Nanobody variants against an ANTAR domain-containing protein

The target is an ANTAR domain-containing protein with this sequence: MLAAAKGVMEANWEDVKPYAEQEFKNLSENLQLIIRLRAENKITEEQAKLYLDIHKSSVKIVLLTIEGLGILAVEQAINAALDVVKDTVNTAIGFVLI

The starting nanobody, numbered sequentially along its chain, is: QGQLVESGGGLVQPGGSLRLSCADAGSIEYVVMMAWYRQAPGKERELVARIYAGGDTDYADFVKGRFTISRDNAKSTLYLQMNSLKPEDTAMYYCARWQLWDSWVSAYWGQGTRVTVSA

This is the structural model for those sequences.
């Protein structure tokens, strides 16, 4: 995930690196929790999608505080990070989450 | 981590039954889902059945109630009970496991067991 996001944000990488590392780690950990909860049937498909959207928005808000990043670049970085795991996650959980 | 080893394949007549087993040597990671896939010669690998950590199951449409997936968590073994077998069921059958890992979700595959259904 982080390497794909770096590729999108390359021009500003040294300025964003400390924030990006923590935020994409948080996204990864929250995604793994969503997958576990869904696999145990403790949340619905719709709740899993909502929770992922909430965590994506949290990452977006933090990264938008960084000088030189626009909303499109931040959104593209988040989507690039999720694309790395998209097929494996969607297969493991049994529906299109990402 | 643990290896997946399938067994129970073989030659059977149409209408017969087989029980496939998949020994999982034990994963220290959280197992999200386990599945059986099959691949006939010249065809793409396709899902047969899957079972999620919470116990819910899904079956491919071609199964039509003939196969049952189950898991014995105490023995770390996945099963596929195959009844009313047809020549169309002839394929290599693979066990697969999706698990959480420190890099994300990882999929692991067995080497397969051959099922041949012929008169």
């Amino acid at each position: 995930m982080l390497a794909a996001a770096k590729g999108v944000m390359e021009a500003n990488w040294e300025d964003v690196k400390p924030y990006a590392e923590q935020e994409f780690k948080n996204l990864s950990e929250n995604l793994q929790l969503i997958i576990r909860l869904r696999a145990e049937n403790k949340i619905t498909e719709e709740q899993a999608k909502l929770y992922l959207d909430i965590h994506k928005s949290s990452v977006k808000i933090v990264l938008l505080t960084i000088e030189g990043l626009g909303i499109l670049a931040v959104e593209q970085a988040i989507n690039a990070a999720l694309d790395v795991v998209k097929d494996t996650v969607n297969t493991a959980i049994g529906f299109v989450l990402i | 981590q643990g290896q997946l080893v399938e067994s129970g394949g073989g030659l059977v007549q149409p209408g017969g039954s087989l029980r496939l087993s998949c020994a999982d040597a034990g994963s220290i990671e959280y197992v999200v889902m386990m599945a059986w896939y099959r691949q006939a010669p010249g065809k793409e690998r396709e899902l047969v059945a899957r079972i999620y950590a919470g116990g819910d199951t899904d079956y491919a449409d071609f199964v039509k109630g003939r196969f049952t997936i189950s898991r014995d968590n105490a023995k770390s073994t996945l099963y596929l009970q195959m009844n009313s077998l047809k020549p169309e069921d002839t394929a290599m059958y693979y066990c697969a496991r999706w698990q959480l890992w420190d890099s994300w979700v990882s999929a692991y595959w067995g080497q397969g067991t051959r099922v041949t259904v012929s008169a």

Every statement about binding here is inferred from computed structures, and nothing has been measured.

What happens when the nanobody takes M33L and R50H together? Predicted binding is far weaker. In the starting design, Met33 in CDR1 rests against the target's Ala92, while Arg50 in CDR2 only grazes the target's Thr91 and Gly94. The variant has no reliable modelled position on the target, and neither substitution can be blamed alone. The starting design remains the baseline, the best design so far.

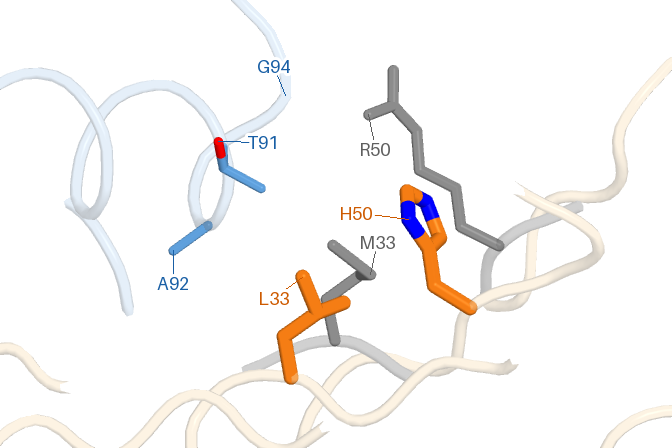
M33L and R50H near target Thr91, Ala92 and Gly94, with old side chains gray, new ones orange and target residues blue. In every panel, a dashed line is a polar contact in that particular model; a bond that most other predictions lack is treated as absent in the text.

How does Y30E in CDR1 fare? It is predicted to be very damaging and is dropped. The nanobody's Tyr30 lies against target Arg36 and Glu40 and hydrogen-bonds to the latter, whereas the variant cannot be placed with confidence. Glutamate might seem a partner for the arginine, but it removes the ring and may be repelled by Glu40.

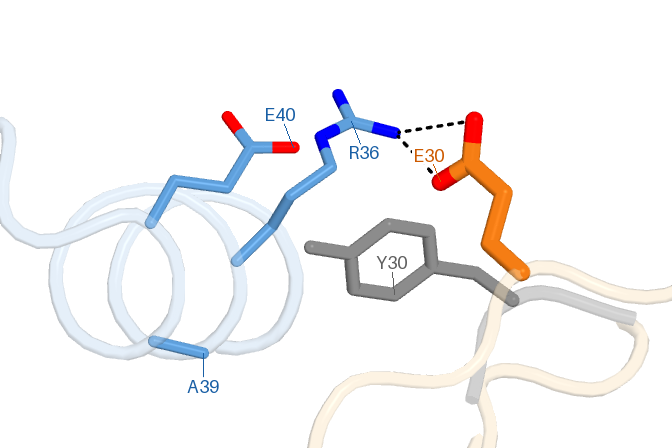
Y30E beside target Arg36, Ala39 and Glu40.

What does W101Y do in CDR3? Predicted binding is stronger, and this variant becomes the baseline. Neither the tryptophan nor the tyrosine touches the target consistently. Elsewhere, the nanobody's Tyr52 gains a contact with target Gly94, but the contacts do not clearly explain the improvement.

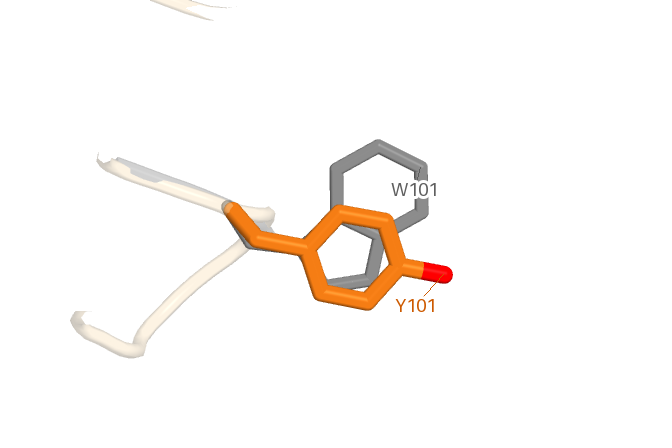
W101Y, with no target residue near enough to be drawn.

What comes of pairing Y30H in CDR1 with W104K in CDR3? The pair is predicted to weaken binding greatly, so neither is kept. In the baseline, Tyr30 meets target Arg36 and Glu40, and Trp104 covers target Val84 and Val85. A charged lysine may suit those nonpolar valines poorly, but the variant gives no dependable complex, and this round cannot separate the two substitutions.

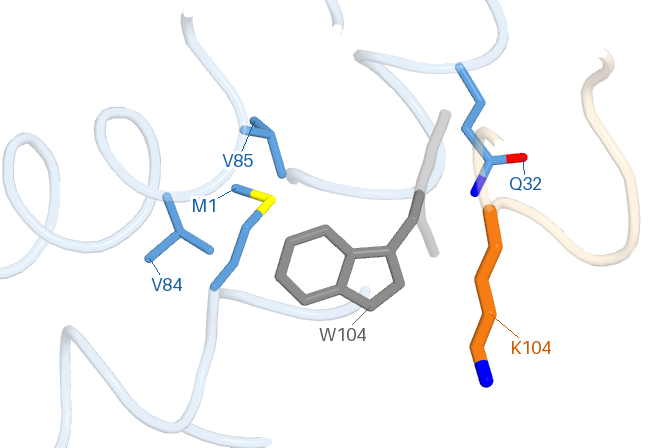
W104K laid onto the earlier design's pose, near target Met1, Gln32, Val84 and Val85.

And if Y30G removes that CDR1 side chain altogether? Predicted binding is weaker, and tyrosine stays. Gly30 only brushes target Arg36 and has no hold on Glu40. The nanobody's Val32 gains target Ala39, but both it and Met33 lose target Ala92, and Trp104 loses target Val84. The missing side chain, or glycine's flexibility, may shift how the loops sit.

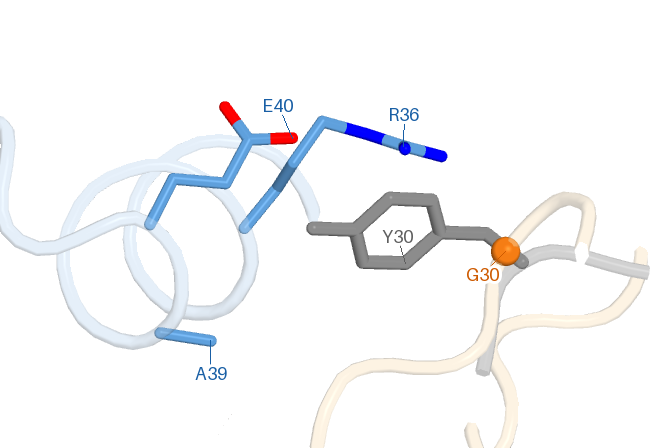
Y30G with target Arg36, Ala39 and Glu40.

What is the effect of W98V in CDR3? It is predicted to be severely damaging and is set aside. The nanobody's Trp98 lies over Thr91 and Ala92 near the end of a target helix. Valine is also hydrophobic but probably too short to cover that surface, and no convincing bound arrangement emerges.

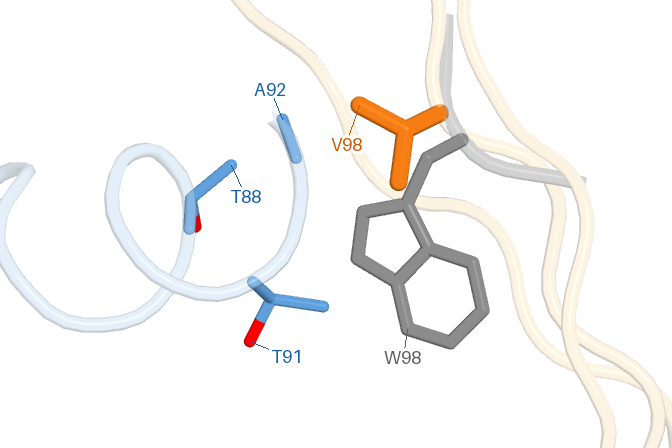
W98V near target Thr88, Thr91 and Ala92.

How does the design respond to A53V in CDR2? Predicted binding becomes much weaker, leaving the baseline unchanged. The nanobody's Ala53 sits against target Ala39, and its neighbor Gly54 forms a backbone-to-backbone hydrogen bond with the same residue. The variant's placement is uncertain, but such a close approach plausibly leaves no room for a branched side chain.

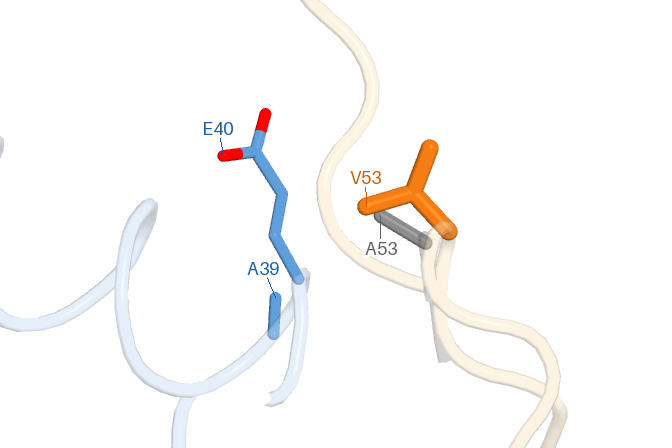
A53V beside target Ala39 and Glu40.

What about M33H in CDR1 combined with R50L in CDR2? Predicted binding is far weaker, and both are discarded. The baseline has Met33 against target Ala92 and Arg50 skimming target Thr91 and Gly94, while the variant finds no reliable position. Histidine may be a poor stand-in for flexible, nonpolar methionine, but as in the first round, either substitution could be responsible.

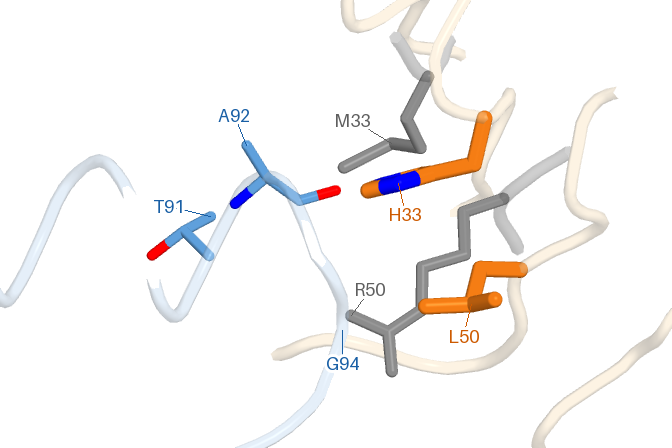
M33H and R50L with target Thr91, Ala92 and Gly94.

Where does A53L in CDR2 lead? It is predicted to weaken binding sharply, so alanine is retained. The close fit of the nanobody's Ala53 on target Ala39 gives way to a complex that cannot be modelled confidently. Leucine branches farther from the backbone than valine, so their shared outcome suggests that bulk itself is the problem.

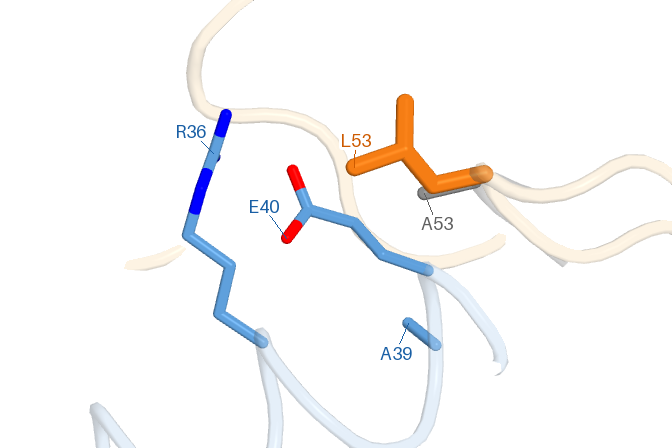
A53L near target Arg36, Ala39 and Glu40.

What follows from W104P in CDR3? It is predicted to be advantageous and joins W101Y in the baseline. Where Trp104 touches target Val84 and Val85, Pro104 nestles among Ser28, Leu31, Gln32, Val85 and Val89, spanning two helical stretches of the target. The nanobody's Asp102 gains a backbone hydrogen bond to target Ser28, Val105 reaches target Ile35, and Tyr52 meets target Ala39. A compact residue may let the loop settle closer. The gain comes even though the nanobody's Tyr30 loses its packing and hydrogen bond with target Glu40, and Val32 leaves target Ala92.

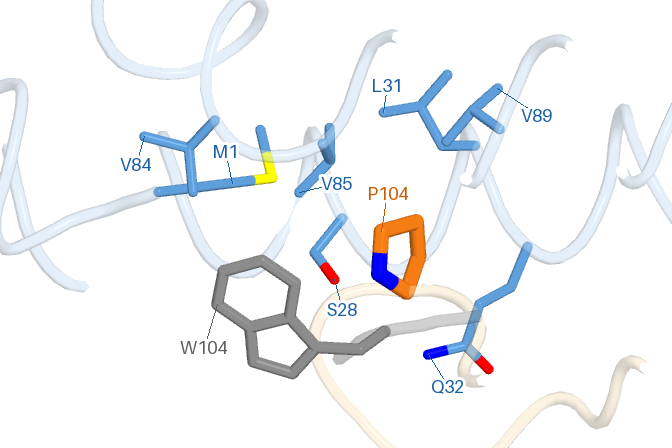
W104P among target Ser28, Leu31, Gln32, Val84, Val85 and Val89.

How does D102Y, in the same loop, compare? Predicted binding is much weaker, and aspartate is kept. The nanobody's Asp102 bonds to target Ser28 through its backbone, which tyrosine could in principle also do, yet the variant has no trustworthy placement. That contact alone does not explain the result, though a bulky ring might alter the loop's shape.

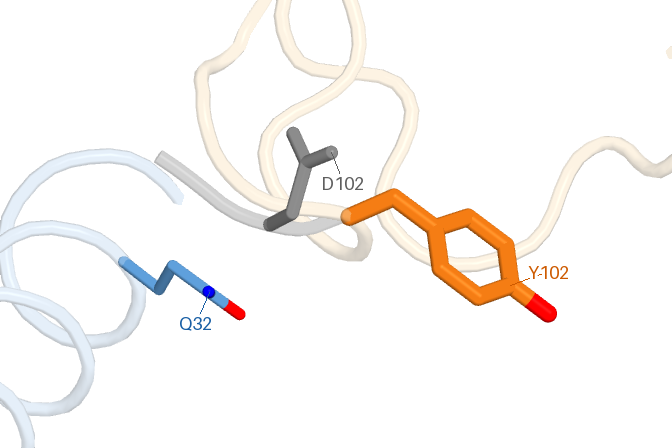
D102Y laid onto the earlier design's pose, beside target Gln32.

What do Y30N in CDR1 and Y101T in CDR3 do together? They are predicted to strengthen binding, and both enter the baseline. By now the nanobody's Tyr30 only grazes target Arg36, whereas Asn30 hydrogen-bonds to it. Likewise, Tyr101 hardly reaches target Gln32, whereas Thr101 makes a backbone hydrogen bond to it. The nanobody's Glu29 adds a backbone hydrogen bond to target Arg36, and Tyr52 picks up target Gly94. Smaller polar residues seem to suit this polar part of the helix, although neither substitution can be credited alone.

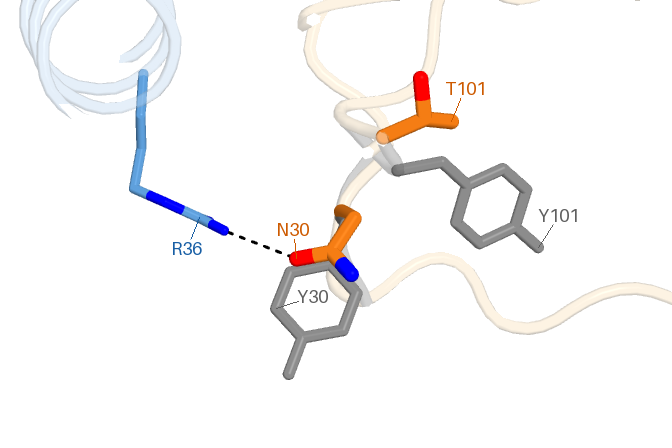
Y101T and Y30N, shown with target Arg36.

What does M33V in CDR1 bring? Predicted binding is weaker, so methionine stays. The nanobody's Met33 now leans on target Thr91, while Val33 touches Ala92 instead. Its Arg50 gains a hydrogen bond to the backbone of target Thr91, but Tyr52, Ala53 and Pro104 lose target Gly94, Ala39 and Val89, respectively. The shorter, branched side chain may change the seating of the whole nanobody.

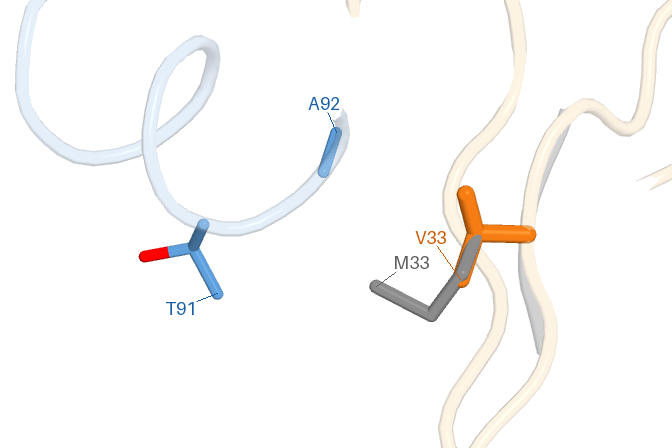
M33V beside target Thr91 and Ala92.

How does L100D in CDR3 turn out? It is predicted to be highly damaging and is not carried forward. The nanobody's Leu100 lies across target Gln32, Ile35 and Arg36. Asp100 trades that packing for a salt bridge with Arg36, while the nanobody's Glu29 and Asn30 lose their hydrogen bonds to the same arginine and Val32 loses target Ala39. The charge pair apparently cannot repay the loss of nonpolar cover, and it may draw the arginine away from CDR1.

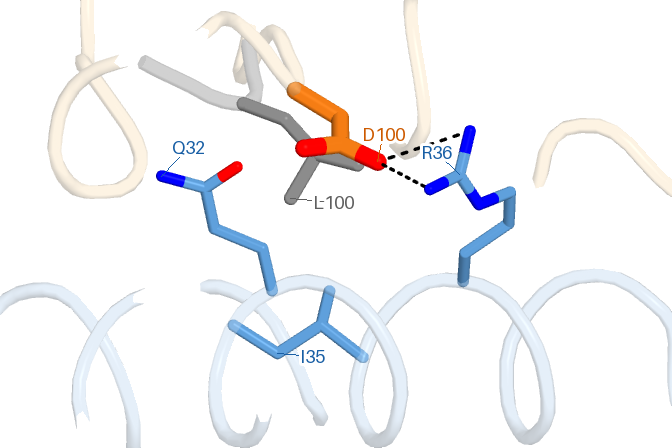
L100D with target Gln32, Ile35 and Arg36.

What happens with P104T in CDR3? It is predicted to be tolerated, with binding about unchanged, and the baseline keeps proline. Thr104 retains target Leu31 and hydrogen-bonds to target Ser28, but gives up proline's contacts with Gln32, Val85 and Val89. The nanobody's Asp102 also loses its backbone bond to Ser28. The new hydrogen bond may offset these losses, and compactness may matter more here than proline's ring.

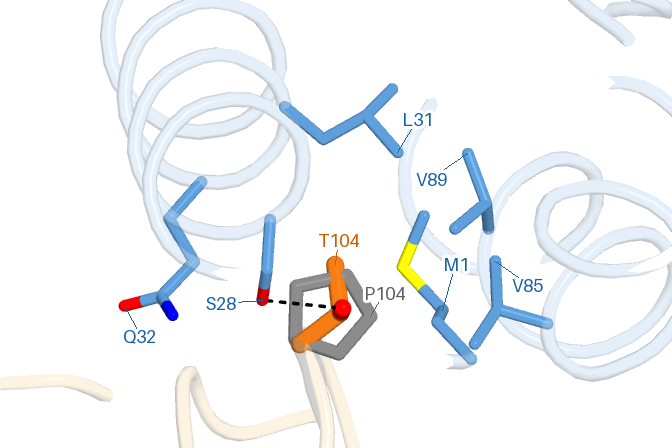
P104T among target Ser28, Leu31, Gln32, Val85 and Val89.

What is the result of V32L in CDR1? The substitution is predicted to weaken binding and is left out. The nanobody's Val32 touches target Ile35 and Ala39, while Leu32 keeps Ile35 but exchanges Ala39 for Ala92. The nanobody's Ala53 and Gly54 both lose their hold on target Ala39, and Pro104 loses target Val89. The longer side chain may lever CDR2 away from the helix.

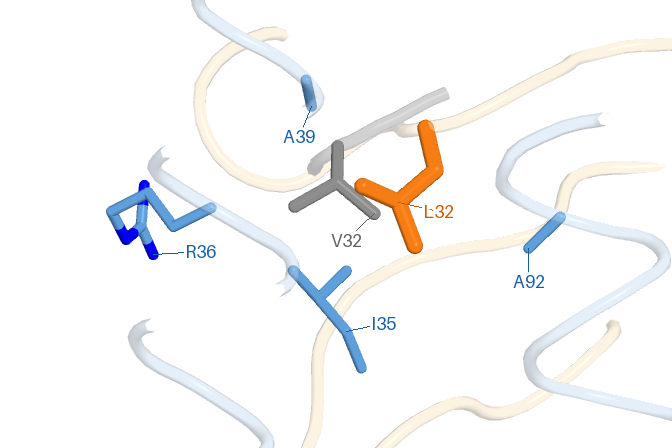
V32L near target Ile35, Arg36, Ala39 and Ala92.

The best design of the series differs from the start by Y30N, W101T (by way of tyrosine) and W104P. Its predicted binding is far stronger than the starting design's, with moderate confidence in the modelled interface. Its sequence is: QGQLVESGGGLVQPGGSLRLSCADAGSIENVVMMAWYRQAPGKERELVARIYAGGDTDYADFVKGRFTISRDNAKSTLYLQMNSLKPEDTAMYYCARWQLTDSPVSAYWGQGTRVTVSA

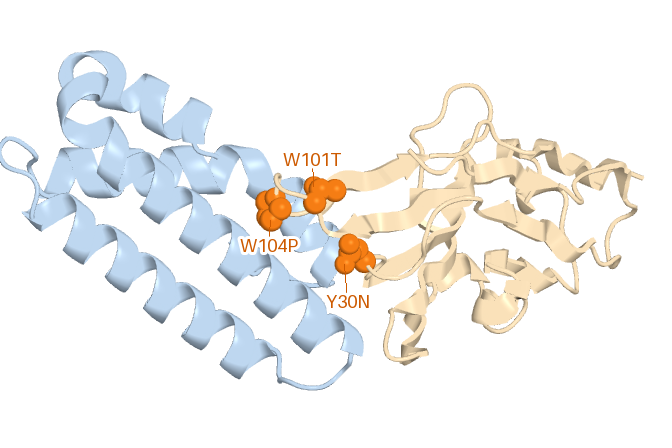
The whole final complex, with the target pale blue, the nanobody pale orange and the side chains that differ from the start as orange spheres.

Against this target, the predictions favor nonpolar packing across two helical stretches, supported by hydrogen bonds. In CDR3 they favor a large aromatic residue at 98 over target Thr91 and Ala92, a hydrophobic leucine at 100 against target Gln32, Ile35 and Arg36, and a compact proline or threonine at 104. The nanobody's Val105, never varied, touches both stretches. In CDR1 and CDR2 they prefer valine at 32, methionine at 33 and a small alanine at 53, beside the backbone bond from Gly54 to target Ala39. Along the target's polar Arg36, Gln32 and Ser28, they favor the nanobody's Asn30 and Thr101, tested as a pair, with Asp102 retained. They argue against added bulk at nanobody positions 32, 53 and 102, shortening to valine at 33 or 98, glycine at 30, and an acidic residue at 30 or 100, even with a target arginine close by.